User: A loop glycine, with no side chain to shield its backbone, sits in this site on an acyl-CoA thioesterase from a Planctomycetota bacterium.

The target is: MPEPHELRIPVRYSETDQMGVVHHGSYVIWLEEGRTALMASLGFPYDEVEKRGFAMAVRNLDLRYREPAKYGDTVLVRTTVERFRSASILYHYEVLRELDQRRLAEGAAEVACLNLRRGWAPAQLPTDIRTALENYLNGPT

The starting nanobody is: DVQLQASGGGSVQAGGSLRLSCVASQNITRFNSFGWYRQVPGSQRERVALIYKKAATYAGSVEGRFTISRDNAKNSIYLQMNNLKPEDSAVYYCRAYRSEGYWGQGTQVTVSS

A model of the two together, with the target as the first chain:
Amino acid sequence: MPEPHELRIPVRYSETDQMGVVHHGSYVIWLEEGRTALMASLGFPYDEVEKRGFAMAVRNLDLRYREPAKYGDTVLVRTTVERFRSASILYHYEVLRELDQRRLAEGAAEVACLNLRRGWAPAQLPTDIRTALENYLNGPT
Amino acid sequence: DVQLQASGGGSVQAGGSLRLSCVASQNITRFNSFGWYRQVPGSQRERVALIYKKAATYAGSVEGRFTISRDNAKNSIYLQMNNLKPEDSAVYYCRAYRSEGYWGQGTQVTVSS
Repeated sequence: MPEPHELRIPVRYSETDQMGVVHHGSYVIWLEEGRTALMASLGFPYDEVEKRGFAMAVRNLDLRYREPAKYGDTVLVRTTVERFRSASILYHYEVLRELDQRRLAEGAAEVACLNLRRGWAPAQLPTDIRTALENYLNGPT
Repeated sequence: DVQLQASGGGSVQAGGSLRLSCVASQNITRFNSFGWYRQVPGSQRERVALIYKKAATYAGSVEGRFTISRDNAKNSIYLQMNNLKPEDSAVYYCRAYRSEGYWGQGTQVTVSS
């Protein structure tokens, strides 16, 4: 089984509210950072994918919040690819607090591949990206 | 964050071979993927090889002639280039990937006919 990509994010002051806790919407941005970093770790940084004329757009997002993150925390965003289809990728996430390893949130996102050069129509994932995802999921040694 | 040092470039006649090396300042086991890119003046860098753990993929123009490999014990990534052609002449760069991509400095490869 594939190991998660782990992204370390020190909580930013602008992410917190008047009560000193991270706003629930900030987690959505952390998940985007996590999947972007996972794909970069496979050799597909997002800027290179966009230059080829493709974009990734969220179709569905599910988050469950368990405990708040606060300013001063560092969070670990653990991201995996659960599966992919011809034109979409399903990501799974855990958000942990680094200091005590408590699970702060968990979730999933389905992200669709779009062709920027054809009116943002749904597009099959490029062959090299699909090969990389197969290797990630099947665990080449 | 990581520094990459590429070497092994030089001049060679067509049909010859070269082996490029890329040594990392950090333990390369912290990275799952590495790439080799090349650039001719006036063009963008293009990727010629990618390795994810042990699985390698290649650009069509170099497939069957180039081999990317990693040696964790030597903290190094290699590009073995065989049957070189004049169109392979370029500055070659290595790249490491973790949360983002990190570039090495380039090494010149010149293939004369």

How do they meet?

Advisor: The target's Gly43 follows a helix ending in Ala40, Ser41 and Leu42. The binder's Tyr97 lies across this turn, its Tyr52 reaches Leu42, Asn135 and Tyr136, and its Arg95 pairs with Glu48. Numbering runs sequentially along each chain, not by an antibody scheme. All structures and outcomes here are computed, with no lab measurement behind them.

User: Do Ala55 to Ser and Tyr97 to Phe together strengthen or weaken the complex?

Advisor: They are predicted to strengthen it, so this candidate becomes the parent, the design that further replacements build on. In CDR2, position 55 trades the target's Pro140 for Asn135. In CDR3, Phe97 lacks the hydroxyl but still covers the target's Ala40, Ser41, Gly43 and Pro45. This candidate alone cannot separate the two effects.

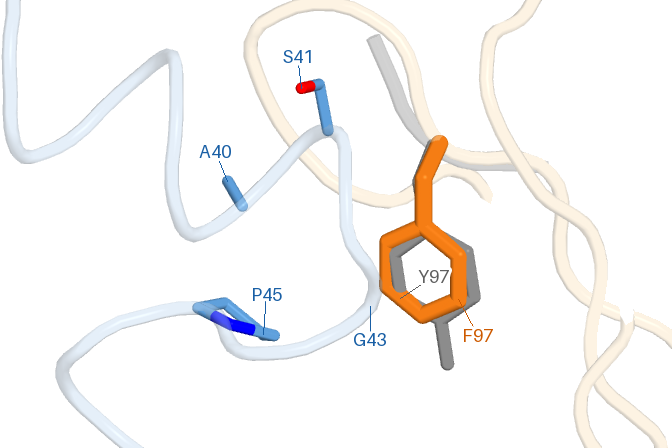
Tyr97 to Phe beside the target's Ala40, Ser41, Gly43 and Pro45, with the old side chain gray, the new one orange and target residues blue. Here and below, any dashes link polar atoms that lie close in one sampled model; the description keeps to bonds found in a majority of the models.

User: Does Ser99 to Asn compromise recognition of the target?

Advisor: No, predicted recognition improves, and Asn99 joins the parent. This CDR3 position keeps its hydrogen bond to the target's His5 and now also touches Leu7. The longer side chain probably reaches more of that strand while staying polar.

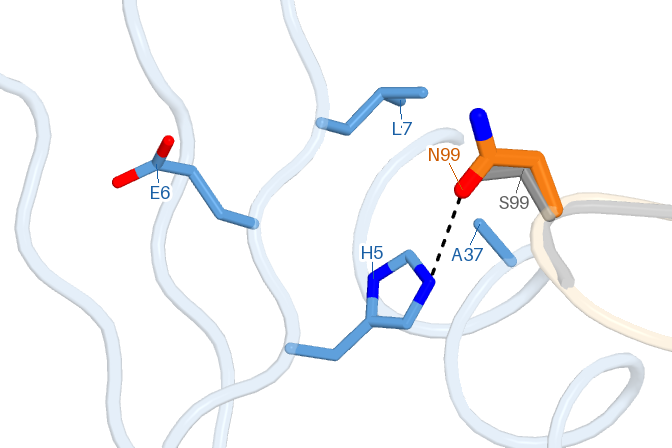
Ser99 to Asn near the target's His5, Glu6, Leu7 and Ala37.

User: How would binding shift if the binder took on Tyr52 to Ile?

Advisor: It would probably not shift, and the parent keeps tyrosine. This CDR2 position holds on to the target's Leu42 but exchanges Asn135 and Tyr136 for Ala132. New nonpolar contact may offset the losses, which include hydrogen bonds from the binder's Ser33 and Tyr37.

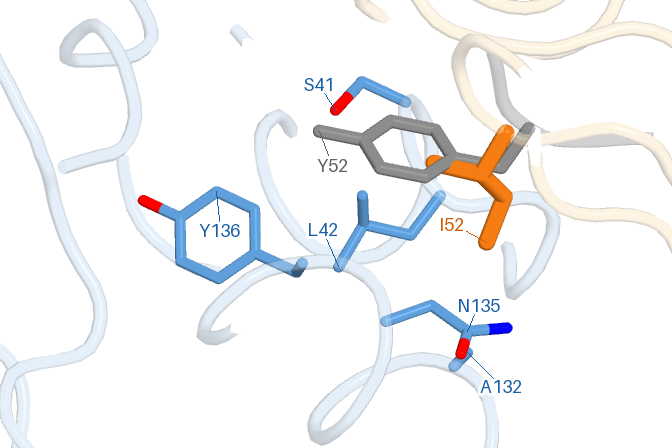
Tyr52 to Ile among the target's Leu42, Ala132, Asn135 and Tyr136.

User: Does Phe97 to Leu improve binding, or is it a liability?

Advisor: It's predicted to be a serious liability. Leucine still meets the target's Gly43 and Pro45 but lets go of Ala40 and Ser41, and new salt bridges elsewhere do not compensate. A flat ring seems to span this turn better than a branched chain.

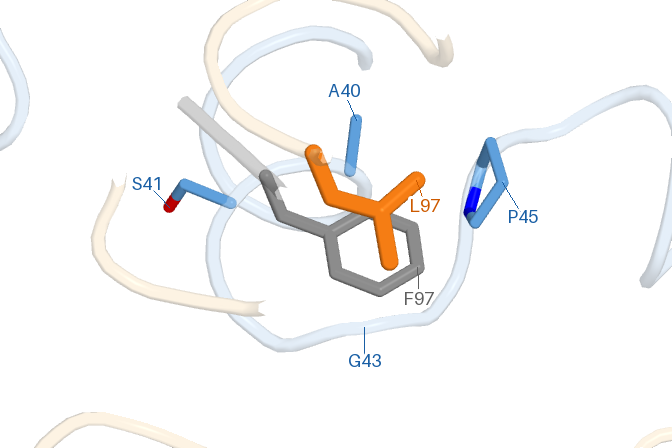
Phe97 to Leu with the target's Ala40, Ser41, Gly43 and Pro45.

User: Does Leu50 to Ile strengthen or weaken the complex?

Advisor: It greatly weakens the modelled complex. Leu50, in CDR2, rests against the target's Gly43 and Phe44, whereas isoleucine reaches only Gly43. The two are the same size, so branching nearer the backbone may spoil the fit. The binder's Arg47 also ends up near the target's like-charged Arg52.

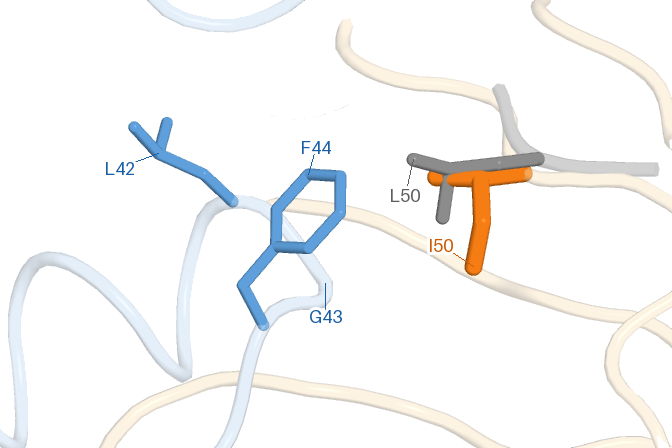
Leu50 to Ile beside the target's Leu42, Gly43 and Phe44.

User: Does Glu100 to Gly compromise recognition?

Advisor: Yes, predicted recognition suffers badly. Glu100 only grazes the target's Ala40, and glycine makes no lasting contact, so direct contacts explain little. Glycine may loosen CDR3, which would fit the binder's Phe97 losing touch with Ala40.

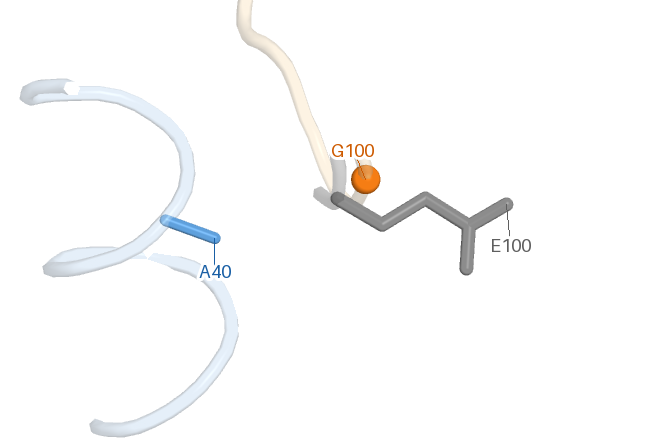
Glu100 to Gly near the target's Ala40.

User: How would binding shift with Leu50 to Trp?

Advisor: It would likely weaken sharply. Tryptophan hydrogen-bonds to the target's Leu42 backbone and touches Leu42, Gly43 and Ala132, but gives up Phe44. Isoleucine loses Phe44 too, which suggests that leucine's particular fit matters more than added surface.

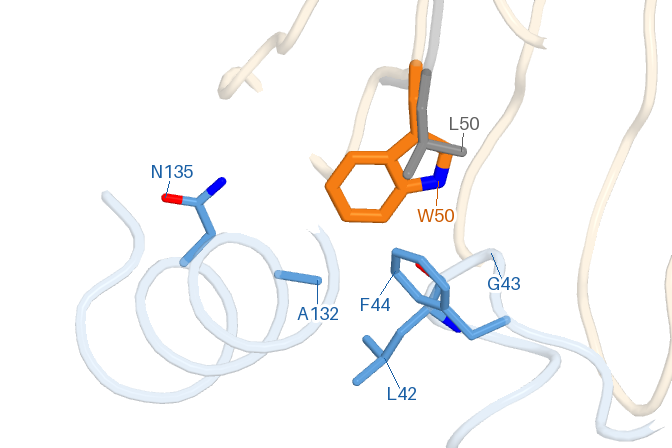
Leu50 to Trp among the target's Leu42, Gly43, Phe44 and Ala132.

User: Does Phe97 to Tyr improve binding, or is it a liability?

Advisor: It's a liability in the prediction. Both rings cover the same target residues, so the contacts don't show why, though the hydroxyl may be costly to bury. This reversal isolates position 97 and supports phenylalanine as a contributor to the earlier paired gain.

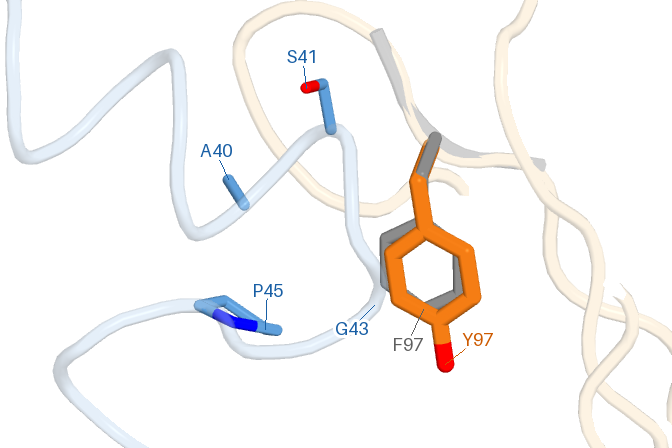
Phe97 to Tyr against the target's Ala40, Ser41, Gly43 and Pro45.

User: Does Ser33 to Phe strengthen or weaken the complex?

Advisor: It is expected to weaken it severely. Ser33, in CDR1, hydrogen-bonds to the target's backbone at Ser41 and Gly43. The phenylalanine candidate cannot be placed reliably, so its contacts are unknown. Plausibly, a bulky ring with no hydroxyl cannot sit so close to that backbone.

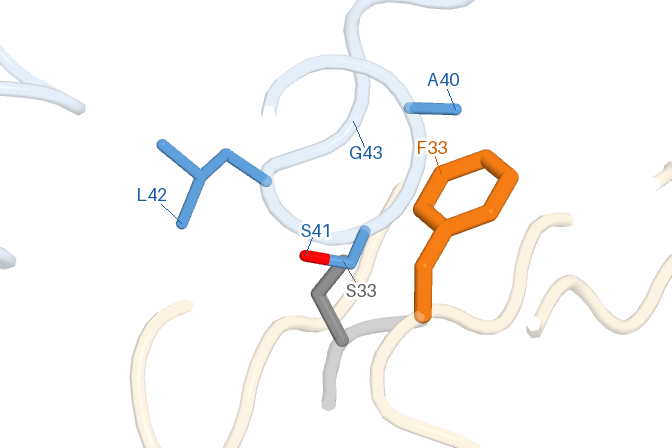
Ser33 to Phe with the target's Ala40, Ser41, Leu42 and Gly43.

User: Do Tyr52 to Phe and Arg95 to Lys compromise recognition?

Advisor: Yes, computed recognition falls steeply. Phe52 keeps the target's Leu42 and Tyr136 but loses Asn135, while Lys95 in CDR3 preserves the salt bridge to Glu48. The binder's Arg98 also loses its backbone hydrogen bond to the target's His5. Neither replacement can be blamed alone.

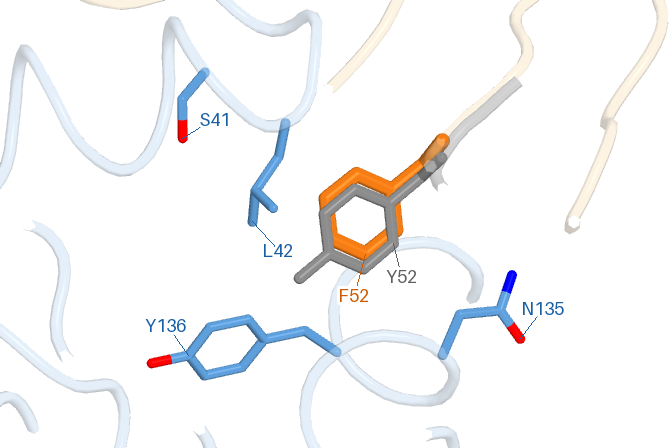
Tyr52 to Phe near the target's Leu42, Asn135 and Tyr136.

User: How would binding respond to Phe97 to Asn?

Advisor: It would likely become much weaker. Asparagine touches only the target's Ser41, leaving Ala40, Gly43 and Pro45. As with leucine, the turn loses coverage, and a polar amide is probably a poor match for alanine and proline.

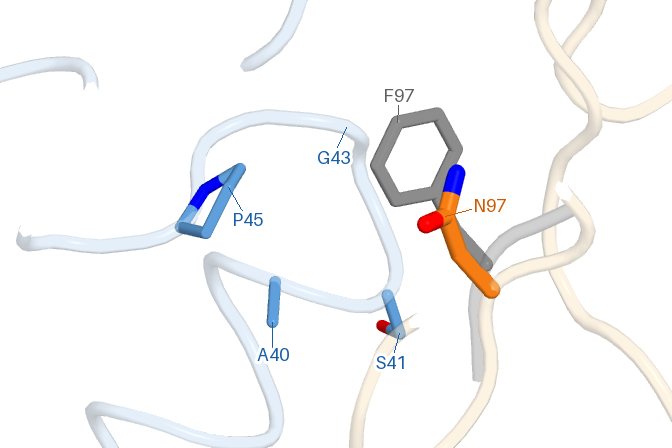
Phe97 to Asn beside the target's Ala40, Ser41, Gly43 and Pro45.

User: Is Lys53 to Leu an improvement or a liability?

Advisor: It's a predicted liability. Lys53, in CDR2, just brushes the target's Pro140, and leucine settles against it more fully. That looks chemically reasonable, so the contacts leave the decline unexplained.

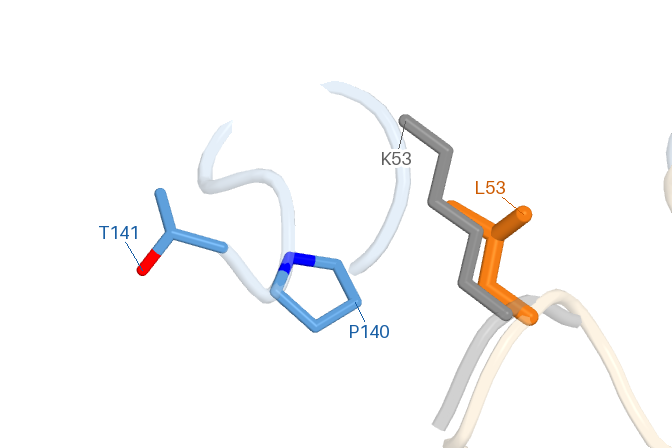
Lys53 to Leu near the target's Pro140 and Thr141.

User: Does Ser33 to Thr strengthen or weaken the complex?

Advisor: It strengthens the modelled complex, and Thr33 enters the parent. Threonine keeps the hydrogen bond to the target's Ser41 backbone, drops the one to Gly43 and gains contact with Leu42. Its extra methyl probably supplies useful nonpolar contact, apparently outweighing losses such as the bond from the binder's Tyr37 to the target's Glu48.

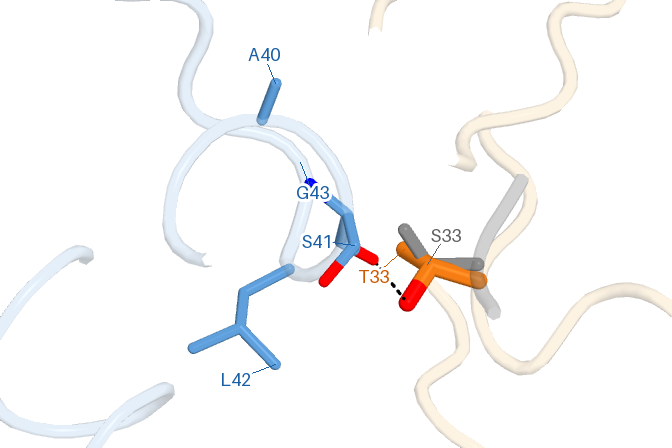
Ser33 to Thr beside the target's Ala40, Ser41, Leu42 and Gly43.

User: Do Tyr52 to Trp and Asn99 to Tyr compromise recognition?

Advisor: Yes, the prediction is far poorer. Trp52 meets the same target residues as tyrosine. Tyr99 leans on the target's His5 and Leu7 but loses the His5 hydrogen bond and the parent's contact with Ala37. Those losses may matter, but so may tryptophan's bulk.

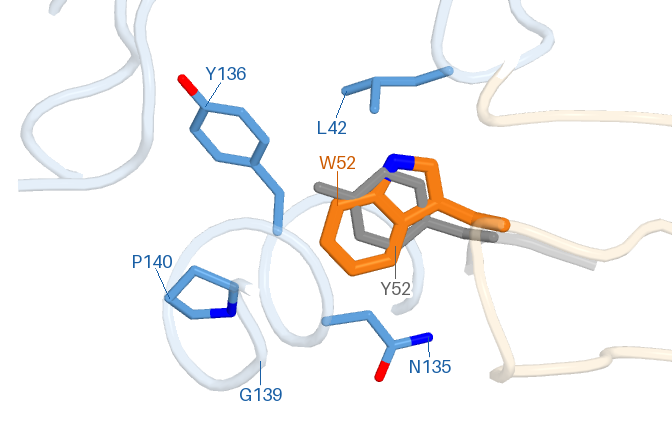
Tyr52 to Trp among the target's Leu42, Asn135, Tyr136 and Pro140.

User: How would binding shift with Tyr52 to Leu?

Advisor: It would likely weaken a great deal. Leucine still reaches the target's Leu42, Asn135 and Tyr136, so the contacts offer no explanation. Nor is losing the ring a sufficient reason, since isoleucine is tolerated in an earlier parent.

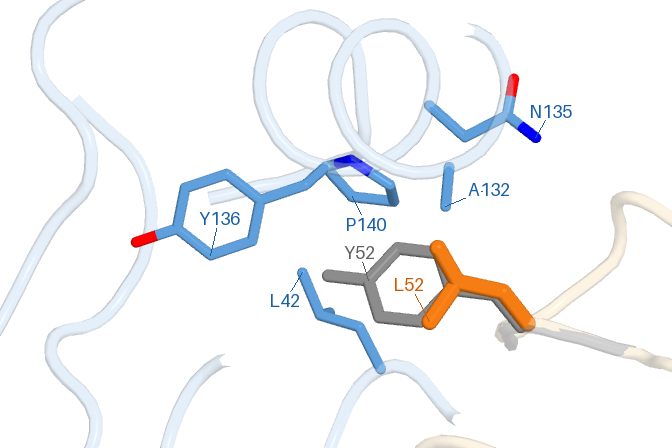
Tyr52 to Leu with the target's Leu42, Ala132, Asn135 and Tyr136.

User: Does Tyr52 to Asn improve binding, or is it a liability?

Advisor: It's expected to be a liability, so tyrosine stays. Asparagine loses the target's Leu42 and Tyr136 and only skims Asn135, although the binder's Ser55 gains a hydrogen bond there. Lost nonpolar contact may contribute, but leucine keeps those partners and fares worse, so shape probably matters too.

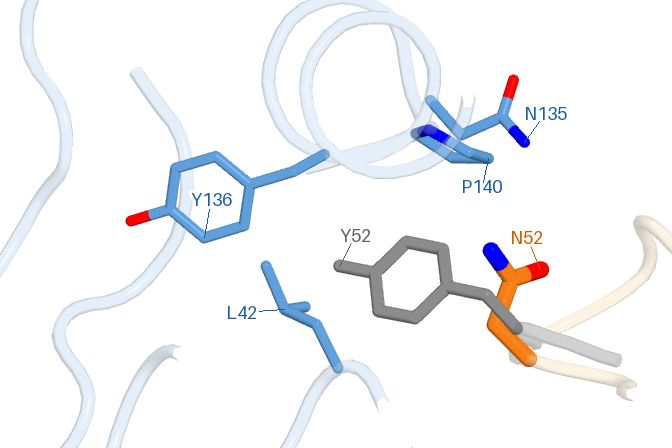
Tyr52 to Asn near the target's Leu42, Asn135, Tyr136 and Pro140.

User: Which candidate is best overall?

Advisor: The one carrying Ser33 to Thr, Ala55 to Ser, Tyr97 to Phe and Ser99 to Asn. Its interface is confidently modelled, and it is predicted to bind far better than the start.

Its sequence is: DVQLQASGGGSVQAGGSLRLSCVASQNITRFNTFGWYRQVPGSQRERVALIYKKSATYAGSVEGRFTISRDNAKNSIYLQMNNLKPEDSAVYYCRAFRNEGYWGQGTQVTVSS

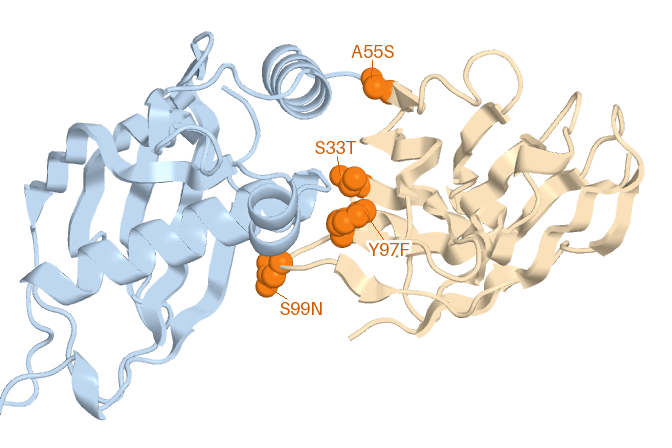
The whole final complex, with the target pale blue, the binder pale orange and side chains that differ from the start as orange spheres.

User: What does this target want from a binder?

Advisor: The predictions favor a close fit around the target's stretch from Ala40 to Pro45. On the binder, that means a plain aromatic ring at 97, leucine at 50, and a small hydroxyl-bearing side chain at 33, preferably threonine. The binder's Arg47 and the backbone of its Arg98 add hydrogen bonds to the target's backbone there.

Around that core, they favor the binder's Asn99 bonding to His5, Arg95 pairing with Glu48, and Tyr52 lying against Leu42, Asn135 and Tyr136, with isoleucine the only tolerated alternative seen at 52. The binder's Ser55 is retained but never tested alone.

They disfavor smaller side chains or a hydroxyl at 97, a bulky ring at 33, isoleucine or tryptophan at 50, leucine or asparagine at 52, leucine at 53 and glycine at 100. Touching more of the target does not by itself improve predicted binding.